The target was an NAD(P)-dependent oxidoreductase of the SDR family, from Rhizobium: MTMTTWTITGCSTGLGRSLAEAVLAAGHNAVVTARDVAKVQDLAAAFPDTALAAPLDVTDKEQVARVAAQAQDHFGSVDVLVNNAGYRAAVEEGDDKEVEDLFATNFFGTVSMIKAVVPGMRSRRSGTIFNVSSIAGRLAAPGSGYCAASKNDKTHGRQPGDPRRAATALLELVGKSELPARFLLGSDAVKIVGNELDSQRREIDAWKELSVSSDFQSGERGRDEQAKGNENAEA

The starting design was a 73-residue minibinder: MSALLVDITRLDDDGESVYDSDDDVANSFYVTITPDSLIVEQRHGGGIVYRVESDVDDDGTYTRSSDVVVEVL

Predicted starting complex, target first:
Amino acid sequence: MTMTTWTITGCSTGLGRSLAEAVLAAGHNAVVTARDVAKVQDLAAAFPDTALAAPLDVTDKEQVARVAAQAQDHFGSVDVLVNNAGYRAAVEEGDDKEVEDLFATNFFGTVSMIKAVVPGMRSRRSGTIFNVSSIAGRLAAPGSGYCAASKNDKTHGRQPGDPRRAATALLELVGKSELPARFLLGSDAVKIVGNELDSQRREIDAWKELSVSSDFQSGERGRDEQAKGNENAEA
Amino acid sequence: MSALLVDITRLDDDGESVYDSDDDVANSFYVTITPDSLIVEQRHGGGIVYRVESDVDDDGTYTRSSDVVVEVL
């Protein structure tokens, strides 16, 4: 087994917690983070040789730099970065600006983490970055409107998937020699994205003849393309 | 757990990663790593919602002065 070093944001609960546990149980090193580091201290205690608990708010550039330095100084690398510290879509009636600000803040926090680890990854010519988001949260992005935002708050009214099984899937995935650019976790994700792709395909097919009619470069010579293929010997 | 999507970037043997897809069912993170730059984008509906482009400094790191191109649809 090749030992790797993971840095995982947002490890206090959910997928980030389960992933930290799975990574450490598999014998890898992990910097496990939370805004309140007390919520992850038990992981450091359980895995004293391979876990390092660190406070991290990804919007705080000093904390980002400190976490990256700790991973480098203590373990020698960051081989896998998991940006899992989610954002909460702040759905306020009539206030799309606050939702846009939350997305921007979470985006720039993710960028800060990537900036902090990529120099080492480039130097080693090796590294993997996972950027985790909810499908509902992605639909609440700027320009998606109210209905997308109203779909993202279902945690208290729905049975969640099993974060331990999701963590096992990600740990298995990182070990593959080839990786997809996008990976869906859960049957809901597969269904939502699959339905959207099916809908797009149906619309493209329904309008295809009109769509391609604009590509006809020799429209005044439609018989010329036929004749060119067969030559006008038959004429 | 909510329906989740994971965008994955893995550096190749040259220490690079180049994203080359414009399919987008929802917002996605795209991370491009070249010898000269780091580009992180968040896209929605085929359009760029946020983009940061940072040039590589002499010491191999990124600085604030080289990391802001923001496009809003």

The site combined strands and helices. The binder's first strand ran between target segments G127 to I135 and A181 to L185, making backbone hydrogen bonds to both. Later binder strands lay against a target helix bearing F107, V111, I114, K115 and V118. Every structure and outcome here was computed, and none was confirmed by experiment.

Each round made replacements in the parent, the best design up to that point. Only a variant that improved on it was carried forward.

The first replacement, V49->I in the fifth strand, was predicted to preserve affinity. Valine had rested against target P142, whereas isoleucine found no lasting partner, suggesting that this contact mattered little.

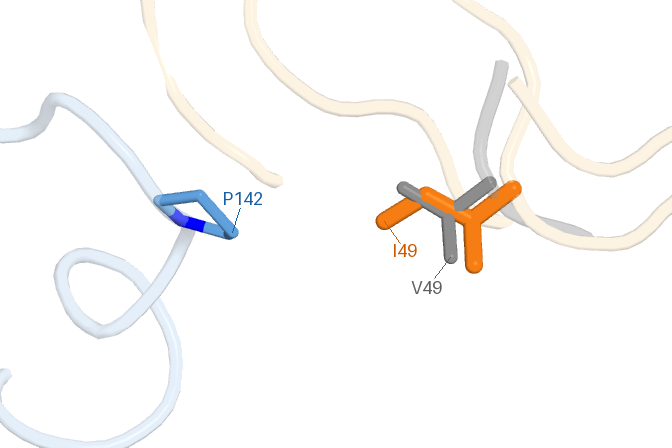
V49->I beside target P142, with the old side chain gray, the new one orange and the target blue. The close-ups each come from a single predicted structure, whose polar contacts are dashed; the discussion ignores those that don't recur across predictions.

Round two combined D7->S, A26->T and N27->L, and predicted binding resembled the parent's. Serine kept the backbone hydrogen bond to target N131. Positions 26 and 27 had only grazed target R138; now threonine met target V193 and leucine met target F103 and R138, with no net benefit.

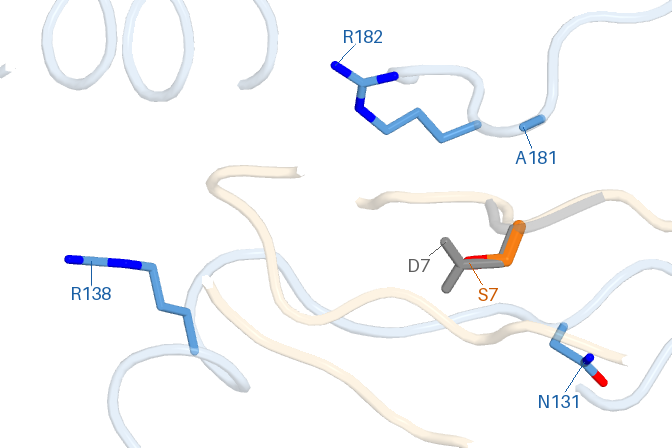
D7->S with target N131, R138, A181 and R182.

Next came F29->M, L38->H and Y62->E, which according to the prediction bound far worse. The original side chains had covered the target helix from F107 to P119. The variant could not be placed reliably, so lost hydrophobic packing was only a plausible cause, and no single replacement could be blamed.

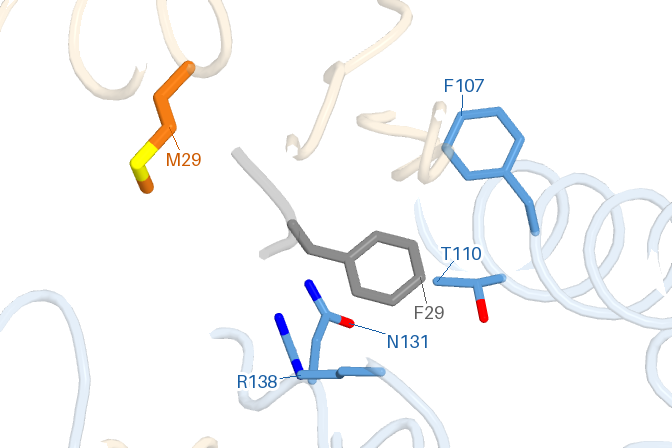
F29->M overlaid on the parent's pose, with target F107, T110 and N131.

L4->F, in the first strand, was predicted to leave affinity about the same. The ring kept leucine's contacts with target V132, S134 and L185 and also reached L15. Meanwhile, binder M1 stopped packing against target G161 and A166, perhaps offsetting the gain.

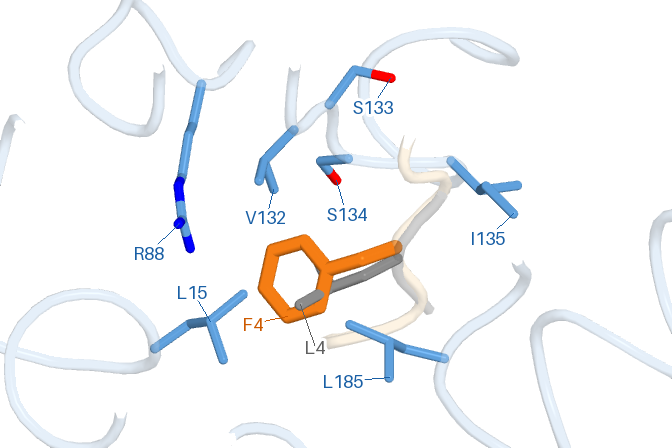
L4->F among target L15, V132, S134 and L185.

Modelled binding by the V25->I variant matched the parent's. Either side chain at this loop position leaned on target L197, so the extra carbon apparently added little.

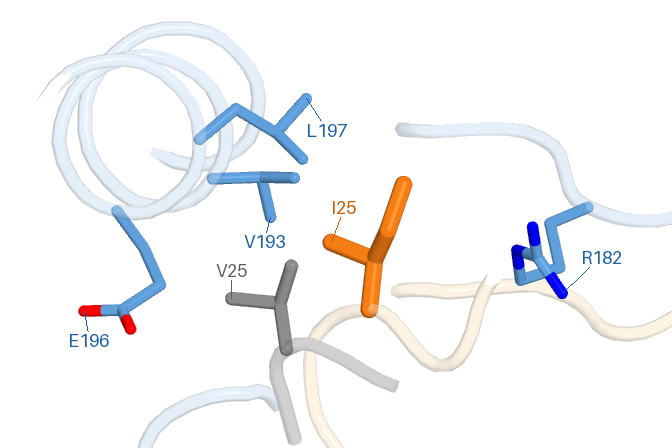
V25->I near target V193, E196 and L197.

With L38->N, in the fourth strand, the design was predicted to bind far worse. Leucine had nestled against target I114 and K115, and the variant had no trustworthy pose. A polar amide probably suited this greasy surface poorly. The histidine tried here in round three may have had the same problem.

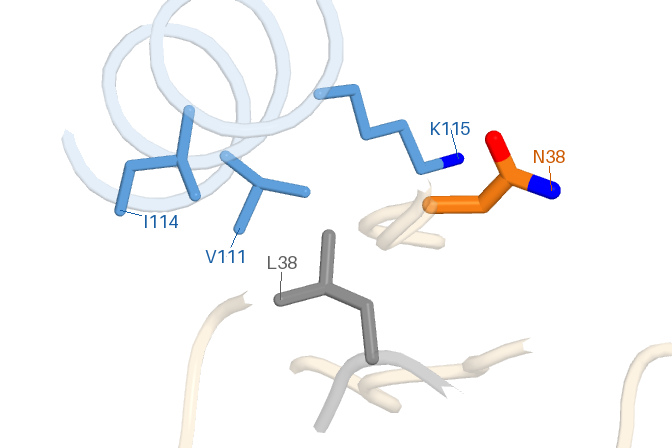
L38->N overlaid on the parent's pose, with target V111, I114 and K115.

The combination of L4->P, I33->E and Y62->W was predicted to lower affinity sharply. Again, no dependable pose emerged. Proline lacks a backbone NH and could have disrupted pairing with target L185, glutamate put a charge where isoleucine had met target V118 and R122, and tryptophan added bulk near target P119. Their effects could not be separated.

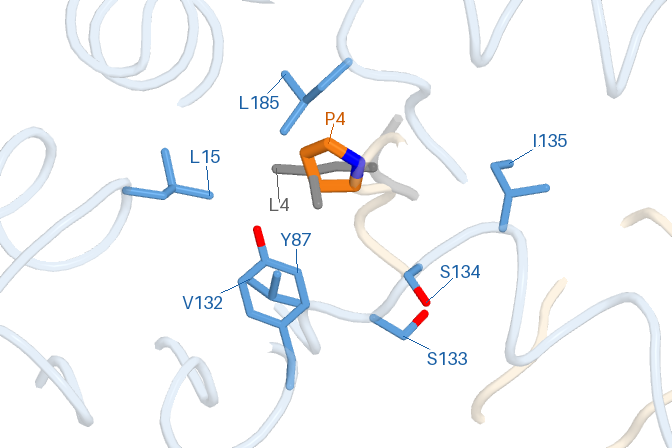
L4->P with target V132 to I135 and L185.

Round eight tried D7->S alone, and predicted binding surpassed the parent's. Position 7 kept its backbone bond to target N131, so its own contacts did not explain the gain. Elsewhere, binder N27 gained hydrogen bonds to target S133 and S134, and binder Y50 reached target F103. Removing a charge from the paired strand may have helped it settle, a benefit seemingly masked by the accompanying replacements in round two. This variant became the parent.

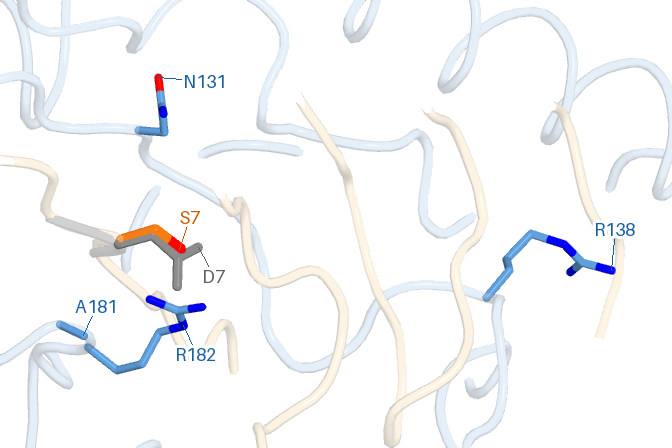
D7->S beside target N131, R138 and R182.

According to the prediction, H44->L in the fourth strand bound much as the new parent did. Histidine had touched target L139 and A140 and hydrogen-bonded to the L139 backbone. Leucine exchanged those contacts for hydrophobic packing against target F103, apparently an even trade.

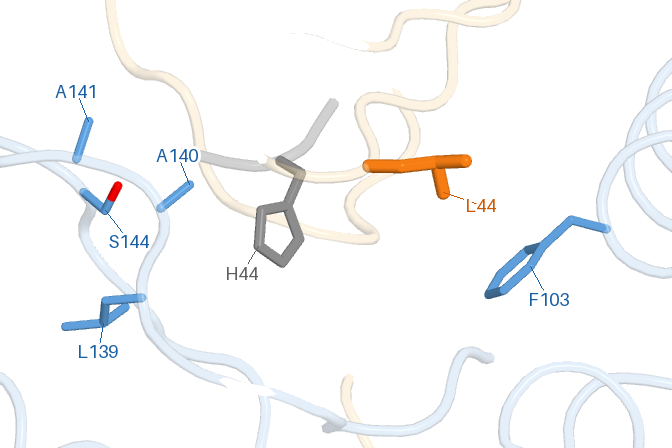
H44->L with target F103, L139 and A140.

The loop replacement R64->I was computed to be about neutral for affinity. Isoleucine rested on target K115, which arginine had only brushed, but binder S65 lost its hydrogen bond to that lysine.

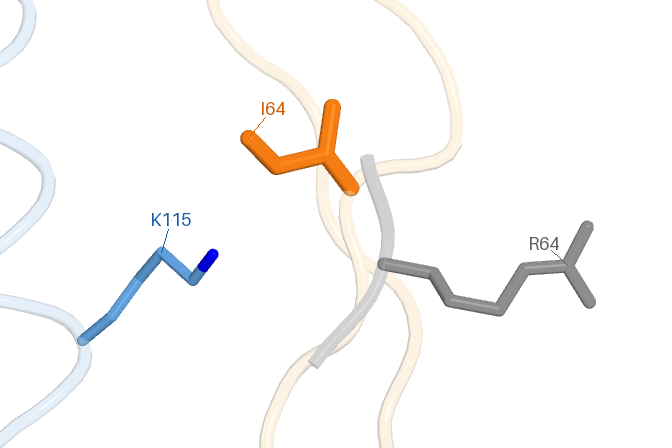
R64->I beside target K115.

Expected binding by D67->F also stayed close to the parent's. This loop aspartate had no steady partner in the parent, while phenylalanine reached target F107 and F108. However, binder Y62 let go of target V118 and R122, possibly cancelling the new aromatic packing.

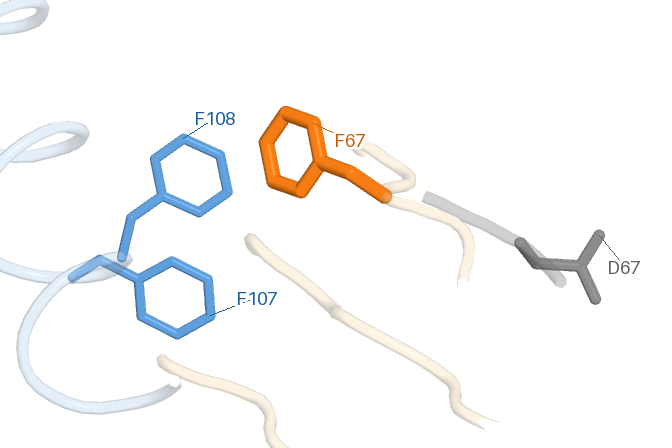
D67->F near target F107 and F108, with the parent overlaid on the new pose.

The L4->N variant was predicted to bind about as well as the parent. Asparagine gave up packing against target Y87, V132 and L185 but kept the backbone bond to L185. New hydrogen bonds to the target backbone at S133 and I135 may have compensated.

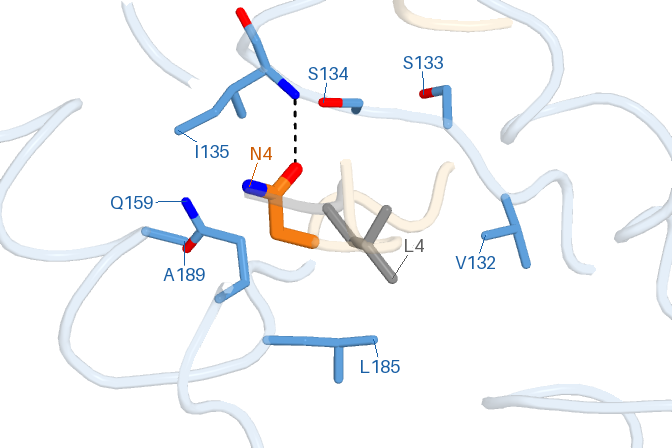
L4->N with target S133, I135, L185 and A189.

Together, E16->L, H44->L and R64->E were predicted to enhance affinity. Position 16 had no stable target contact before or after, and position 44 again shifted from target L139 and A140 to F103. At 64, an arginine skimming target K115 gave way to a glutamate that formed a salt bridge with target K61. Binder D67 also regained its starting salt bridge to target K115.

Better charge matching with these lysines was an attractive explanation, since H44->L alone had been neutral, but neither of the other replacements was tested separately. All three passed into the new parent.

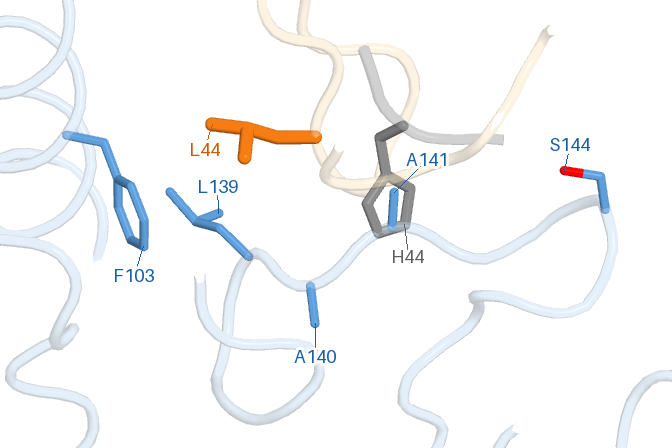
H44->L among target F103, L139, A140 and A141.

Predicted binding by G60->F trailed the parent's. Both residues merely grazed target P119, so contacts at this position offered no explanation. Glycine can adopt backbone angles that other residues resist, and this loop may have needed that freedom.

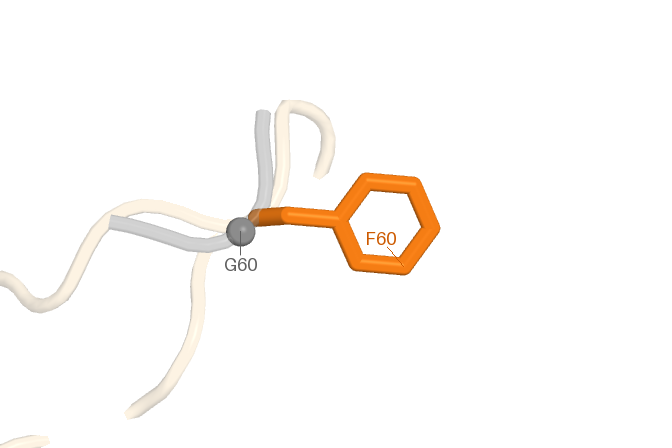
G60->F, with no target residue near enough to draw.

A variant carrying F29->A, Q42->F and L44->Y was expected to bind far worse. Alanine lost the ring's packing against target F107, T110 and N131, though its backbone hydrogen-bonded to N131. Position 42 stayed against target F107, while tyrosine at 44 left target F103 and scarcely reached L139. Stripping cover from the helix probably hurt, although no replacement was isolated.

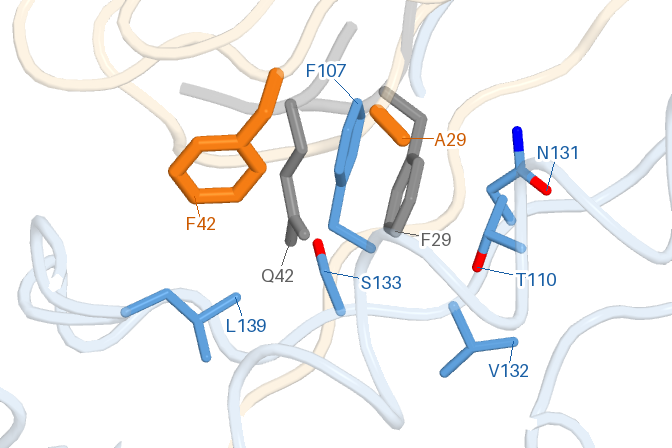
F29->A and Q42->F with target F107, T110 and N131.

The set L4->D, Q42->W and Y62->N was computed to lower affinity. Aspartate held on to target L185 but lost Y87, V132 and S134. Tryptophan added target F103 to the existing F107 contact. Asparagine surrendered tyrosine's packing along target K115, V118 and P119 and its hydrogen bond to R122. The losses apparently outweighed the larger ring's reach.

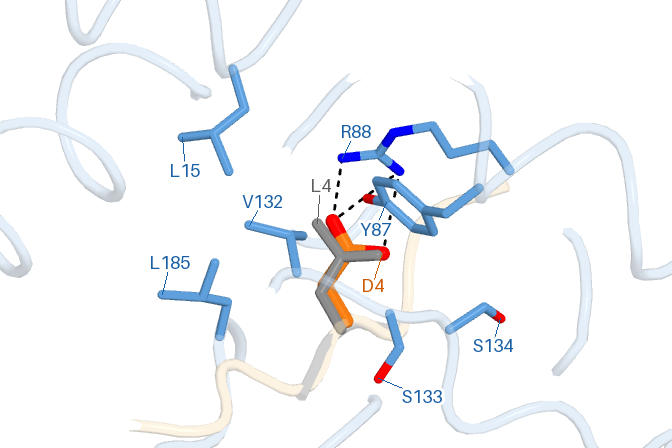
L4->D among target Y87, V132, S134 and L185.

Modelled binding by L44->F resembled the parent's. The side chain switched from target F103 to A141, again suggesting that this position could trade partners at little cost.

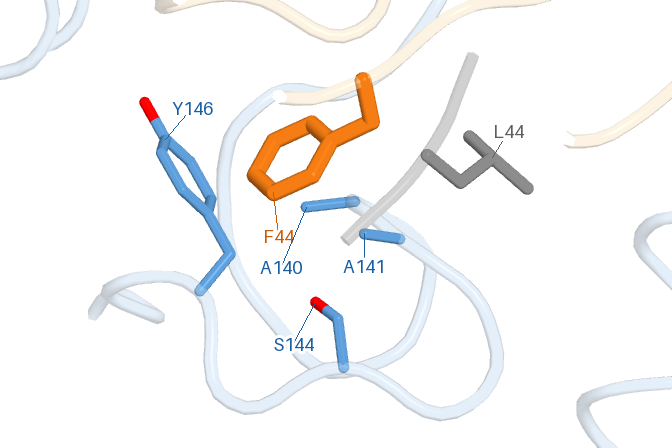
L44->F near target A140, A141 and Y146, with the parent overlaid on the new pose.

With L5->E, Y30->V and Y50->N, the prediction was for worse binding. Glutamate kept the backbone pairing with target S133 and formed salt bridges with R138 and R182, but lost leucine's contact with L184. Valine no longer reached target R182. Asparagine still touched target F107, without tyrosine's contact with A104 or its bond to the E100 backbone. The new charge pairs seemingly could not repay the lost packing.

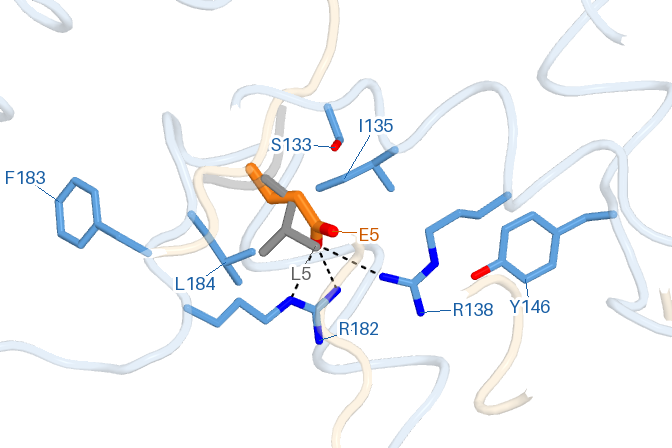
L5->E with target S133, R138, R182 and L184.

The best design overall therefore came from round thirteen. It carried D7->S, E16->L, H44->L and R64->E, and was predicted to bind far better than the starting design, with a confidently modelled interface.

Its sequence was: MSALLVSITRLDDDGLSVYDSDDDVANSFYVTITPDSLIVEQRLGGGIVYRVESDVDDDGTYTESSDVVVEVL

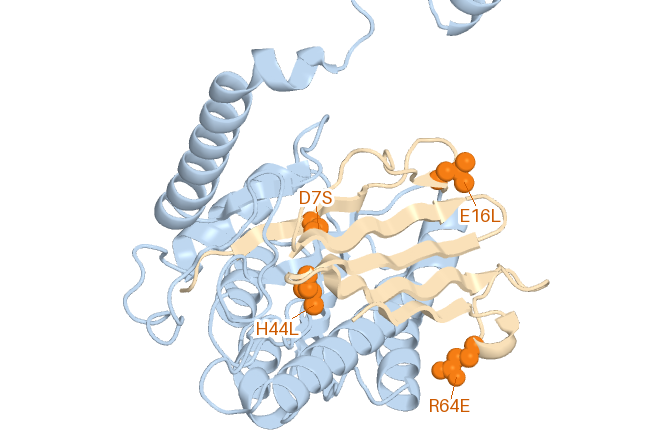
The final complex, with the target pale blue, the binder pale orange and side chains changed from the start as orange spheres.

For this target, the predictions favored a binder that paired a strand with the target's backbone and covered the neighboring helix with hydrophobic side chains. Along that strand, binder L5, V6, I8 and L11 supplied packing, and serine was preferable to aspartate at 7. Position 4 accepted leucine, phenylalanine or asparagine, whereas proline and aspartate appeared only in losing combinations.

Against the helix, the clearest case was for a nonpolar side chain at binder position 38. Aromatic residues F29, Y50 and Y62 on the binder also looked worth keeping, though that evidence came from combined replacements. Position 44 tolerated histidine, leucine or phenylalanine, and acidic residues at 64 and 67 plausibly complemented target K61 and K115. The predictions argued against making binder position 38 polar, putting a bulky ring in place of its G60, or sacrificing established packing for new contacts. Extra hydrophobic bulk alone at 25, 49 or 67 brought no predicted gain.